Mutating a nanobody against a bacterial cupin protein

The surface this nanobody covers on its target, a bacterial cupin domain-containing protein, is a patch of loops and short stretches of strand, where small and aliphatic residues lie among glutamates.

Target sequence: MISRYSPEAEFHTSEQCHILELHNSPLDEGCSIARARVEPGVTTQLHALHGTAERYVILTGEGQVSLGGRETLTVGELDVVTIAAGESQCITNIGEQDLVFLCVCTPRFRQENYVNLEP

Starting nanobody: QVQLVETGGGLVQPGGSLKLSCAASGSLSSFLVMGWYRQAPGKQRELVATMTYRGRTYSEDSVKGRFTISRDNAKNTVYLQMNSLKPEDTAVYYCNARDLKNIAIGYWGQGTQVTVSS

Predicted structure:
């Protein structure tokens, strides 16, 4: 199965990033992959994914990631952030260019598992 | 303890201008990012503009070219210059700042009302 690159399908979310679903199919329950793009100075919505682990694979840019509300980690190109199922997460672009990373979810991302944690 | 206080809101006619100020209780150099958000009645809070500690700025498309974020480090103050105001800019405007210890939520001011109407 090939999931074709379709950049025109990118959309801006209320979670304050631009998302392009690269691969998310009911035919592959085990994994989904999205590209996230965060503009300089923007922090993504604080959230957690019920039942799904996530990895951010940083492609370009510089970020500060918050895990569990306590840890802040600086990340750059080809760093991988591993986020356990149910763990709170957000990332801030602290650089001068777009922060672009892959979101790899295992099992696949489902909107019904998304929990907004903003107060 | 970080405190942020917004001022400069008010009633203005369409096409008018306002300049919002956000005074911080401490040095701006302690923050990684600072920004302005707004919330209209019945809507979720949305990002308006941000600035990184290095001075890189971002503005949402709906305000790009009309709103400018800036700062004065000597006064520990962040500004939002709002030009060509439209009725859809009507909202409570909030200042936000984030540091290493509080990056997930950040620090928030109490907000200042901006109303654009004829």
């Amino acid at each position: 199965m090939i999931s074709r690159y379709s950049p025109e399908a990118e959309f801006h979310t209320s979670e304050q990033c631009h998302i392009l679903e690269l691969h998310n199919s009911p035919l592959d329950e085990g994994c989904s992959i999205a590209r996230a793009r965060v503009e300089p100075g923007v922090t993504t919505q604080l959230h957690a994914l019920h039942g799904t682990a996530e990895r951010y694979v940083i492609l370009t840019g510089e970020g500060q990631v918050s895990l569990g509300g306590r840890e802040t980690l600086t990340v750059g190109e080809l760093d991988v952030v591993t986020i356990a199922a149910g763990e709170s997460q957000c990332i801030t672009n602290i650089g001068e260019q777009d922060l672009v990373f892959l979101c790899v979810c295992t099992p696949r991302f489902r909107q019904e598992n998304y929990v907004n944690l903003e107060p | 303890q970080v405190q942020l206080v917004e001022t400069g809101g008010g009633l203005v006619q369409p096409g008018g201008s306002l300049k919002l100020s956000c005074a911080a209780s401490g040095s701006l150099s302690s923050f990684l990012v600072m920004g302005w958000y707004r919330q209209a009645p019945g809507k979720q809070r949305e990002l308006v503009a941000t600035m990184t500690y290095r001075g890189r700025t971002y503005s949402e498309d709906s305000v790009k070219g009309r709103f400018t974020i800036s700062r004065d480090n000597a006064k520990n103050t962040v500004y939002l210059q709002m030009n060509s105001l439209k009725p859809e800019d009507t909202a409570v405007y909030y200042c936000n700042a984030r540091d290493l210890k509080n990056i997930a939520i950040g620090y928030w001011g109490q907000g200042t009302q901006v109303t654009v109407s004829s």

All structures and binding outcomes here come from computation, not experiment. Numbering is sequential along each chain, with no antibody scheme, and residues are the nanobody's unless marked as the target's. Each trial mutates the running best, initially the starting nanobody, and is compared with it.

Trial 1 combines p.Arg56Pro, p.Tyr58Asn and p.Ile105Thr, and the variant is less likely to bind, by the model. In CDR2, Arg56 lies against target Pro40 and Glu96, and Tyr58 against target Glu39 and Val42; in CDR3, Ile105 meets target Leu46 and Pro119. The variant cannot be placed reliably, but smaller replacements probably cover less surface.

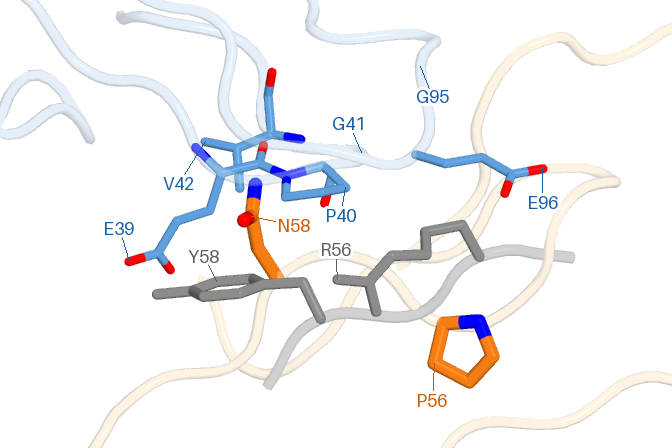
Mutations p.Tyr58Asn and p.Arg56Pro overlaid on the earlier pose, with old side chains gray, new ones orange and target residues, including Glu39, Val42 and Glu96, blue. Only one of the repeated predictions is pictured each time, with dashes for its possible hydrogen bonds; the text follows the consensus of the predictions, so the two can differ.

Trial 2, with p.Tyr58Leu and p.Arg98Ser, lowers the modelled chance of binding. Leucine lacks the flat ring that meets target Glu39 and Val42, and serine is much shorter than the CDR3 arginine reaching target Thr43. With the pose uncertain, either could be responsible.

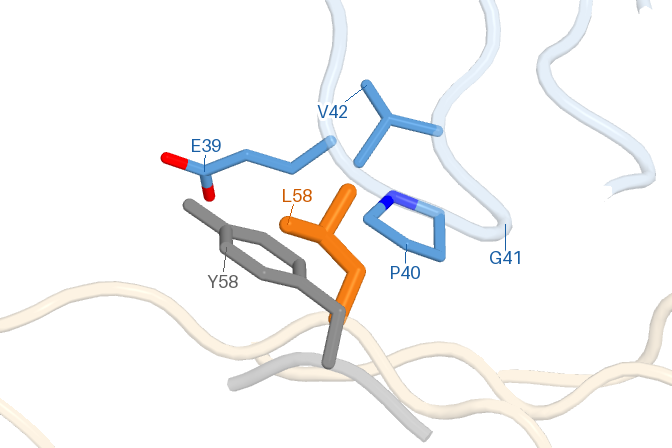
Mutation p.Tyr58Leu overlaid on the earlier pose near target Glu39 and Val42.

Trial 3 makes p.Tyr53Gln in CDR2, and the nanobody is far more likely to bind, by the model. Tyr53 only grazes target Ile94, and glutamine keeps no lasting contact, so contacts do not explain the gain. Perhaps the smaller side chain lets the loop settle better. This becomes the running best.

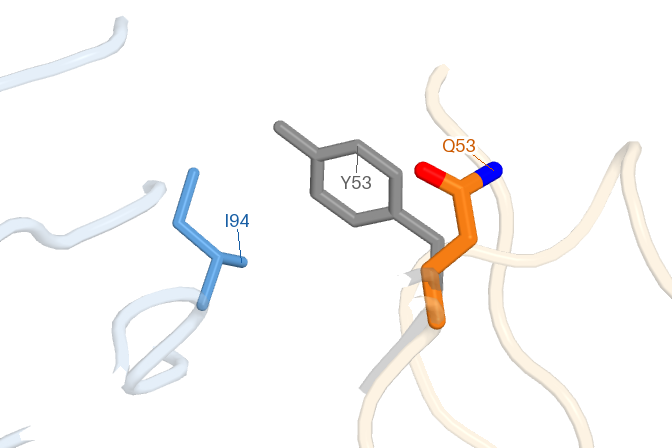
Mutation p.Tyr53Gln with target Ile94.

Trial 4 brings together p.Tyr58Arg, p.Arg98Leu and p.Ile105Phe, making predicted binding much less likely. No dependable pose emerges. Arginine might pair with target Glu39 but gives up the ring over target Val42, while leucine removes a charge near target Thr43 and phenylalanine may crowd target Leu46.

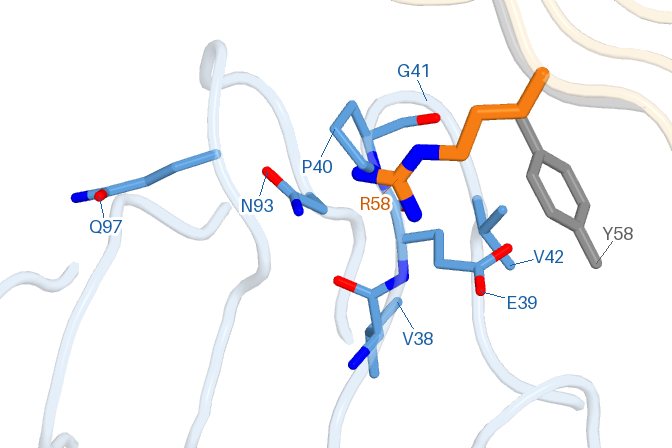
Mutation p.Tyr58Arg overlaid on the earlier pose near target Glu39, Pro40 and Val42.

In trial 5, p.Arg98Ser alone leaves the nanobody far less likely to bind, by the model. Its placement becomes uncertain, and here a single mutation is responsible. Arginine's length, which reaches target Thr43, and possibly its positive charge seem to matter.

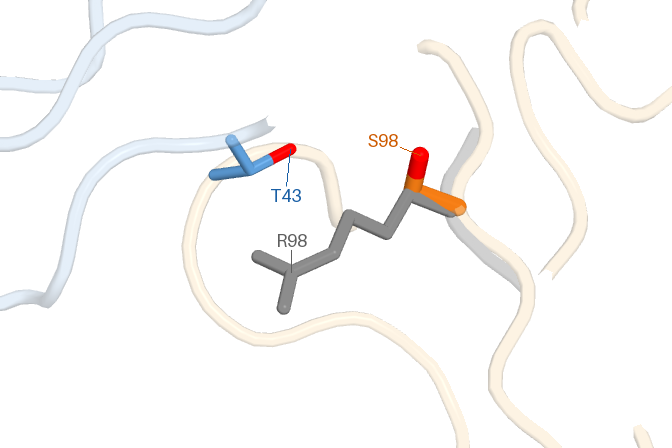
Mutation p.Arg98Ser overlaid on the earlier pose beside target Thr43.

Trial 6 introduces p.Thr52Leu, p.Arg56Tyr and p.Ala104Val, and the computed likelihood of binding drops steeply. Thr52 in CDR2 touches target Pro40, Arg56 hydrogen-bonds to the backbone of target Glu96, and Ala104 in CDR3 meets target Leu46. Added bulk may fit poorly, but the unresolved pose singles out no mutation.

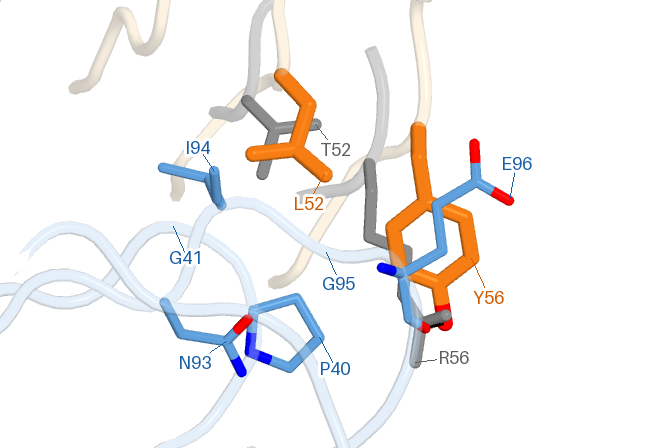
Mutations p.Thr52Leu and p.Arg56Tyr near target Pro40, Ile94 and Glu96.

With p.Thr50Arg and p.Leu100Asn, trial 7 is much less likely to bind, by the model, and has no settled pose. Thr50 in CDR2 rests on target Gly41, where the close approach to the backbone may leave no room for arginine. Asparagine also replaces the CDR3 leucine touching target Gln64.

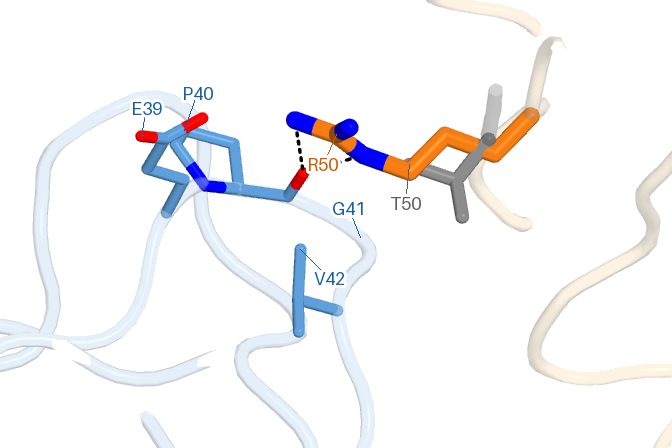
Mutation p.Thr50Arg near target Pro40, Gly41 and Val42.

Trial 8 carries p.Thr52Leu, p.Tyr58Ala and p.Ile103Pro, and binding becomes far less likely in the model. The pose shifts: position 52 moves from target Pro40 to Ile94, and position 58 from target Glu39 and Val42 to Pro40. In CDR3, Pro103 keeps isoleucine's contact with target Thr72 but loses target Gln64 and Thr92. Arg56 gains a salt bridge to target Glu96, which apparently cannot offset the lost packing.

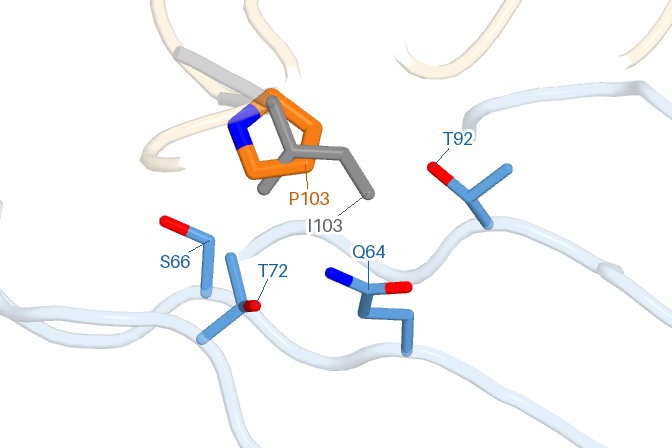
Mutation p.Ile103Pro with target Gln64, Thr72 and Thr92.

Trial 9 pairs p.Leu32Ala with p.Thr52Asn, sharply reducing the predicted chance of binding. In CDR1, Leu32 covers target Gln64 and Ile94, whereas alanine only brushes the glutamine. Asn52 leaves target Pro40 and merely skims target Gly41, Ile94 and Gly95. Arg98 gains a salt bridge to target Glu118 and Lys101 hydrogen-bonds to target Thr72, but Val33, Thr50 and Leu100 lose contacts, suggesting a looser fit.

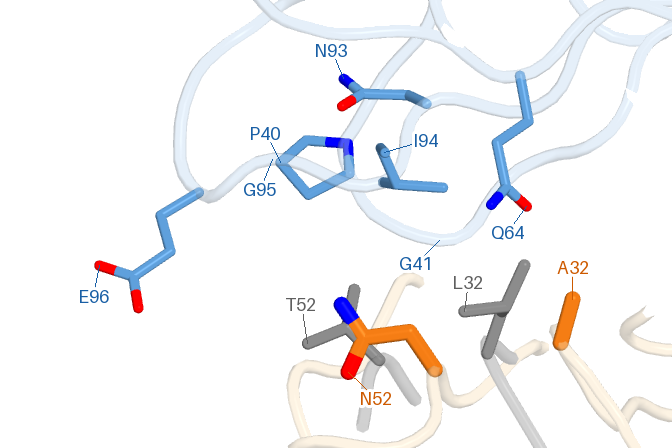
Mutations p.Thr52Asn and p.Leu32Ala with target Pro40, Gln64 and Ile94.

Trial 10 applies p.Leu32Trp, p.Tyr58Leu and p.Ala104Leu, and the model finds the result far less likely to bind. No pose is trustworthy. Larger side chains may crowd target Gln64 and Leu46, while the ring beside target Val42 is again missing.

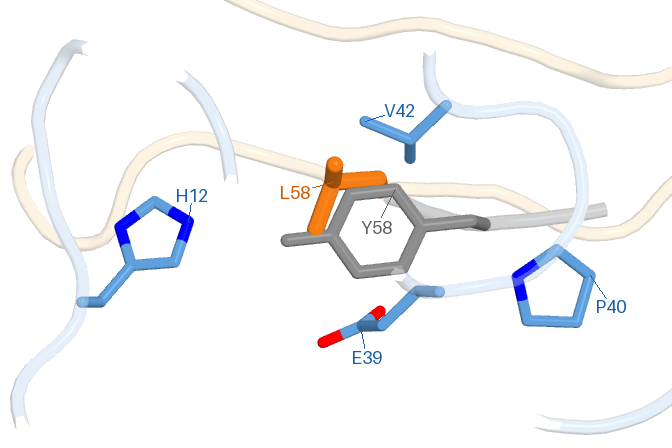
Mutation p.Tyr58Leu near target His12, Glu39 and Val42.

In trial 11, p.Arg54Lys and p.Arg98Tyr make modelled binding much less likely. Lysine keeps the charge of the CDR2 arginine beside target Glu96, whereas tyrosine puts a neutral ring near target Thr43. The pose is unclear, but losing Arg98 could suffice, given trial 5.

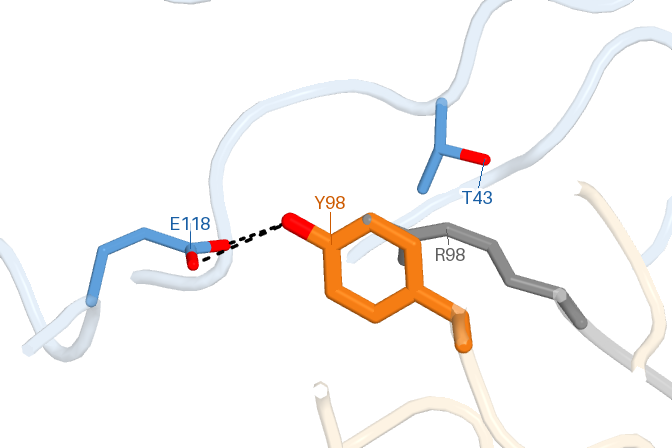
Mutation p.Arg98Tyr with target Thr43 and Glu118.

Trial 12, carrying p.Arg56Lys and p.Ile103Glu, is far less likely to bind, by the model, and its position is left undetermined. Lysine may not reproduce arginine's hydrogen bond to the backbone of target Glu96. Glutamate puts a charge where isoleucine nestles among target Gln64, Thr72 and Thr92, probably a costly burial.

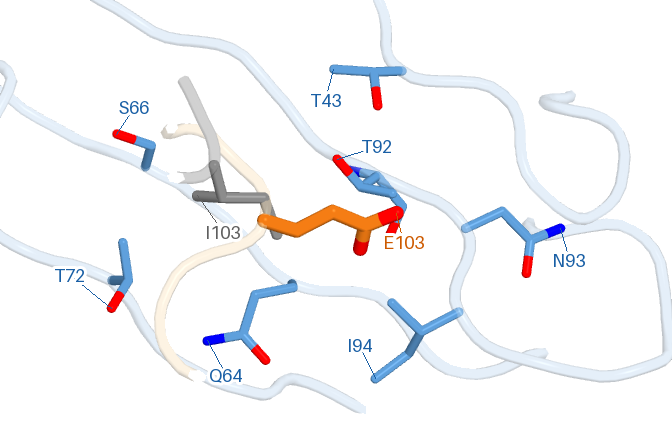
Mutation p.Ile103Glu overlaid on the earlier pose near target Gln64, Thr72 and Thr92.

Trial 13 makes p.Val33Tyr and p.Arg54Asn, and the predicted odds of binding fall a long way. Val33 in CDR1 sits against target Gly41 and Thr92, a space possibly too tight for tyrosine. Asparagine removes a positive charge near target Glu96. Without a reliable pose, both explanations remain tentative.

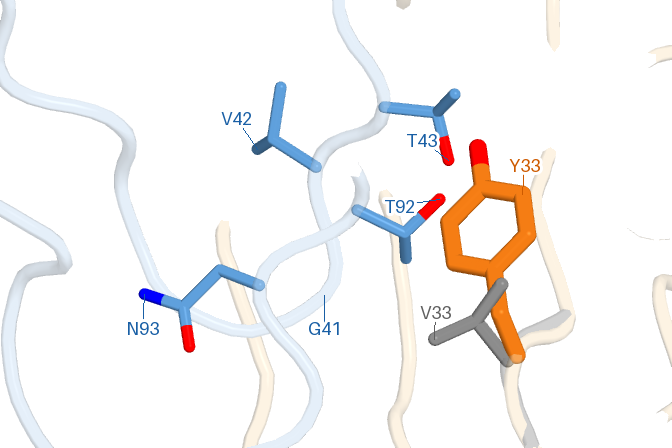
Mutation p.Val33Tyr overlaid on the earlier pose near target Gly41 and Thr92.

For trial 14, p.Arg98Asn and p.Ile105Val give a variant much less likely to bind, by the model. Both shorten side chains, one facing target Thr43 and the other target Leu46 and Pro119. As with every Arg98 replacement so far, no convincing pose results.

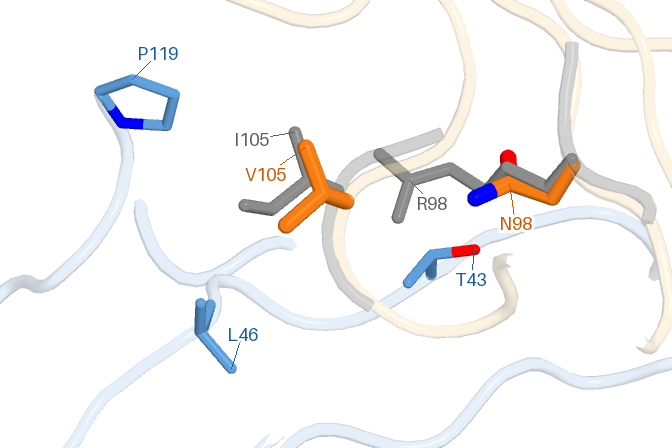
Mutations p.Ile105Val and p.Arg98Asn overlaid on the earlier pose near target Thr43, Leu46 and Pro119.

Trial 15 combines p.Val33Thr, p.Arg56Tyr and p.Gly106Ala, and the nanobody is more likely to bind, by the model. Thr33, similar to valine in size, keeps target Gly41 but loses target Thr92. Tyr56 gives up target Pro40 and the backbone hydrogen bond, lying instead along target Gly95 and Glu96, where exposed backbone may suit a flat ring. In CDR3, Ala106 lightly touches target Glu118, with which Arg98 gains a salt bridge. Credit cannot be divided, though Tyr56 evidently fares better here than in trial 6's combination. All three mutations enter the running best.

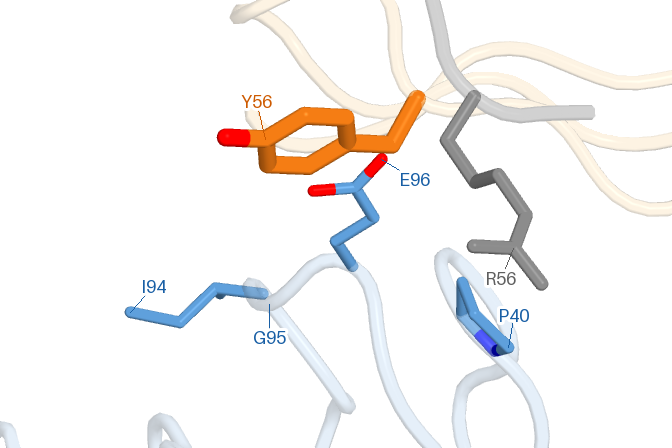
Mutation p.Arg56Tyr with target Pro40, Gly95 and Glu96.

Trial 16 repeats p.Leu32Ala and p.Thr52Asn on this background, and the modelled likelihood of binding rises. Ala32 gives up target Thr92 and Ile94 and just grazes target Gln64. Asn52 keeps threonine's contact with target Ile94 and now hydrogen-bonds to the backbone of target Asn93, Ile94 and Gly95, a role suited to its amide. Arg54 also meets target Ile94, and the Asn102 backbone bonds to target Thr72. The contrast with trial 9 suggests that the intervening mutations let asparagine reach these partners. Both mutations join the running best.

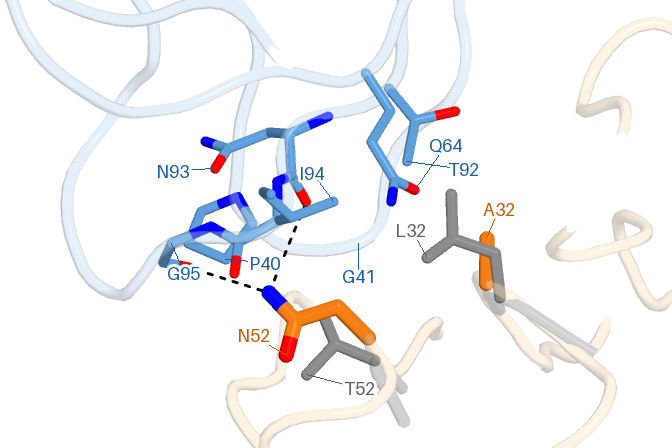
Mutations p.Thr52Asn and p.Leu32Ala with target Gln64, Asn93, Ile94 and Gly95.

Trial 17 introduces p.Thr50Gln and p.Ile103Tyr, and the variant is far less likely to bind, by the model. Thr50 hydrogen-bonds to the backbone of target Gly41, and Ile103 now fits among target Val65, Ser66, Cys90 and Ile91. Either larger replacement may overfill its site, though the pose is too uncertain to tell.

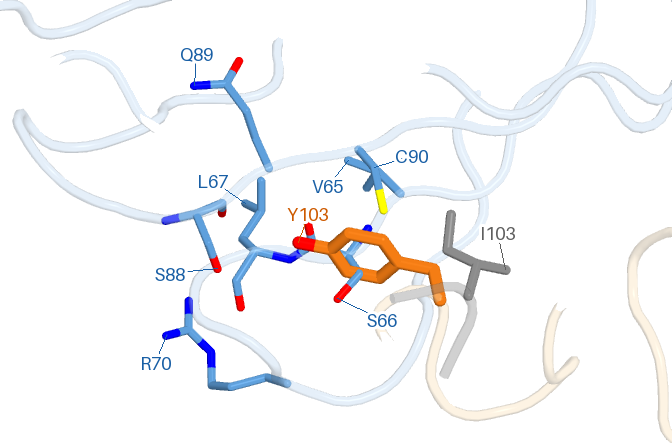
Mutation p.Ile103Tyr overlaid on the earlier pose near target Val65, Ser66 and Cys90.

The best design overall comes from trial 16 and carries p.Leu32Ala, p.Val33Thr, p.Thr52Asn, p.Tyr53Gln, p.Arg56Tyr and p.Gly106Ala. By the model, it is far more likely to bind than the starting nanobody, and its interface is confidently predicted.

Final nanobody: QVQLVETGGGLVQPGGSLKLSCAASGSLSSFATMGWYRQAPGKQRELVATMNQRGYTYSEDSVKGRFTISRDNAKNTVYLQMNSLKPEDTAVYYCNARDLKNIAIAYWGQGTQVTVSS

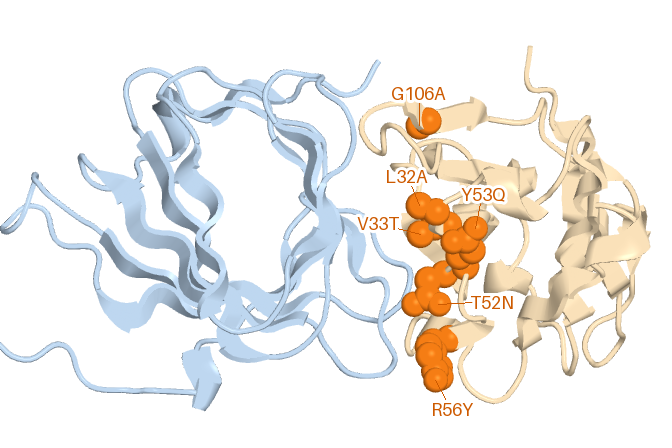
The final complex, with the target pale blue, the nanobody pale orange and side chains that differ from the start as orange spheres.

Against this target, the predictions favor compact side chains where its backbone comes close: Thr33 and Thr50 at target Gly41, and Asn52 bonding to target Asn93 through Gly95. They favor flat rings alongside, with Tyr56 over target Gly95 and Glu96 and Tyr58 over target Glu39 and Val42, and glutamine over tyrosine at position 53. Long, positive Arg54 and Arg98 pair with target Glu62 and Glu118, respectively. In CDR3, the backbone from Leu100 to Ile103 hydrogen-bonds to target Thr72, aliphatic Ile103 fills the site by target Val65 and Ile91, and small Ala104 meets target Leu46.

The predictions argue most directly against shortening Arg98 to serine. On evidence from combined mutations only, they also disfavor other Arg98 replacements, removing the Tyr58 ring, adding bulk at positions 33, 50 or 104, and placing proline, glutamate or tyrosine at 103. They favor Ala32 with Asn52 only once Thr33, Tyr56 and Ala106 are present, so a mutation is best judged together with its neighbors.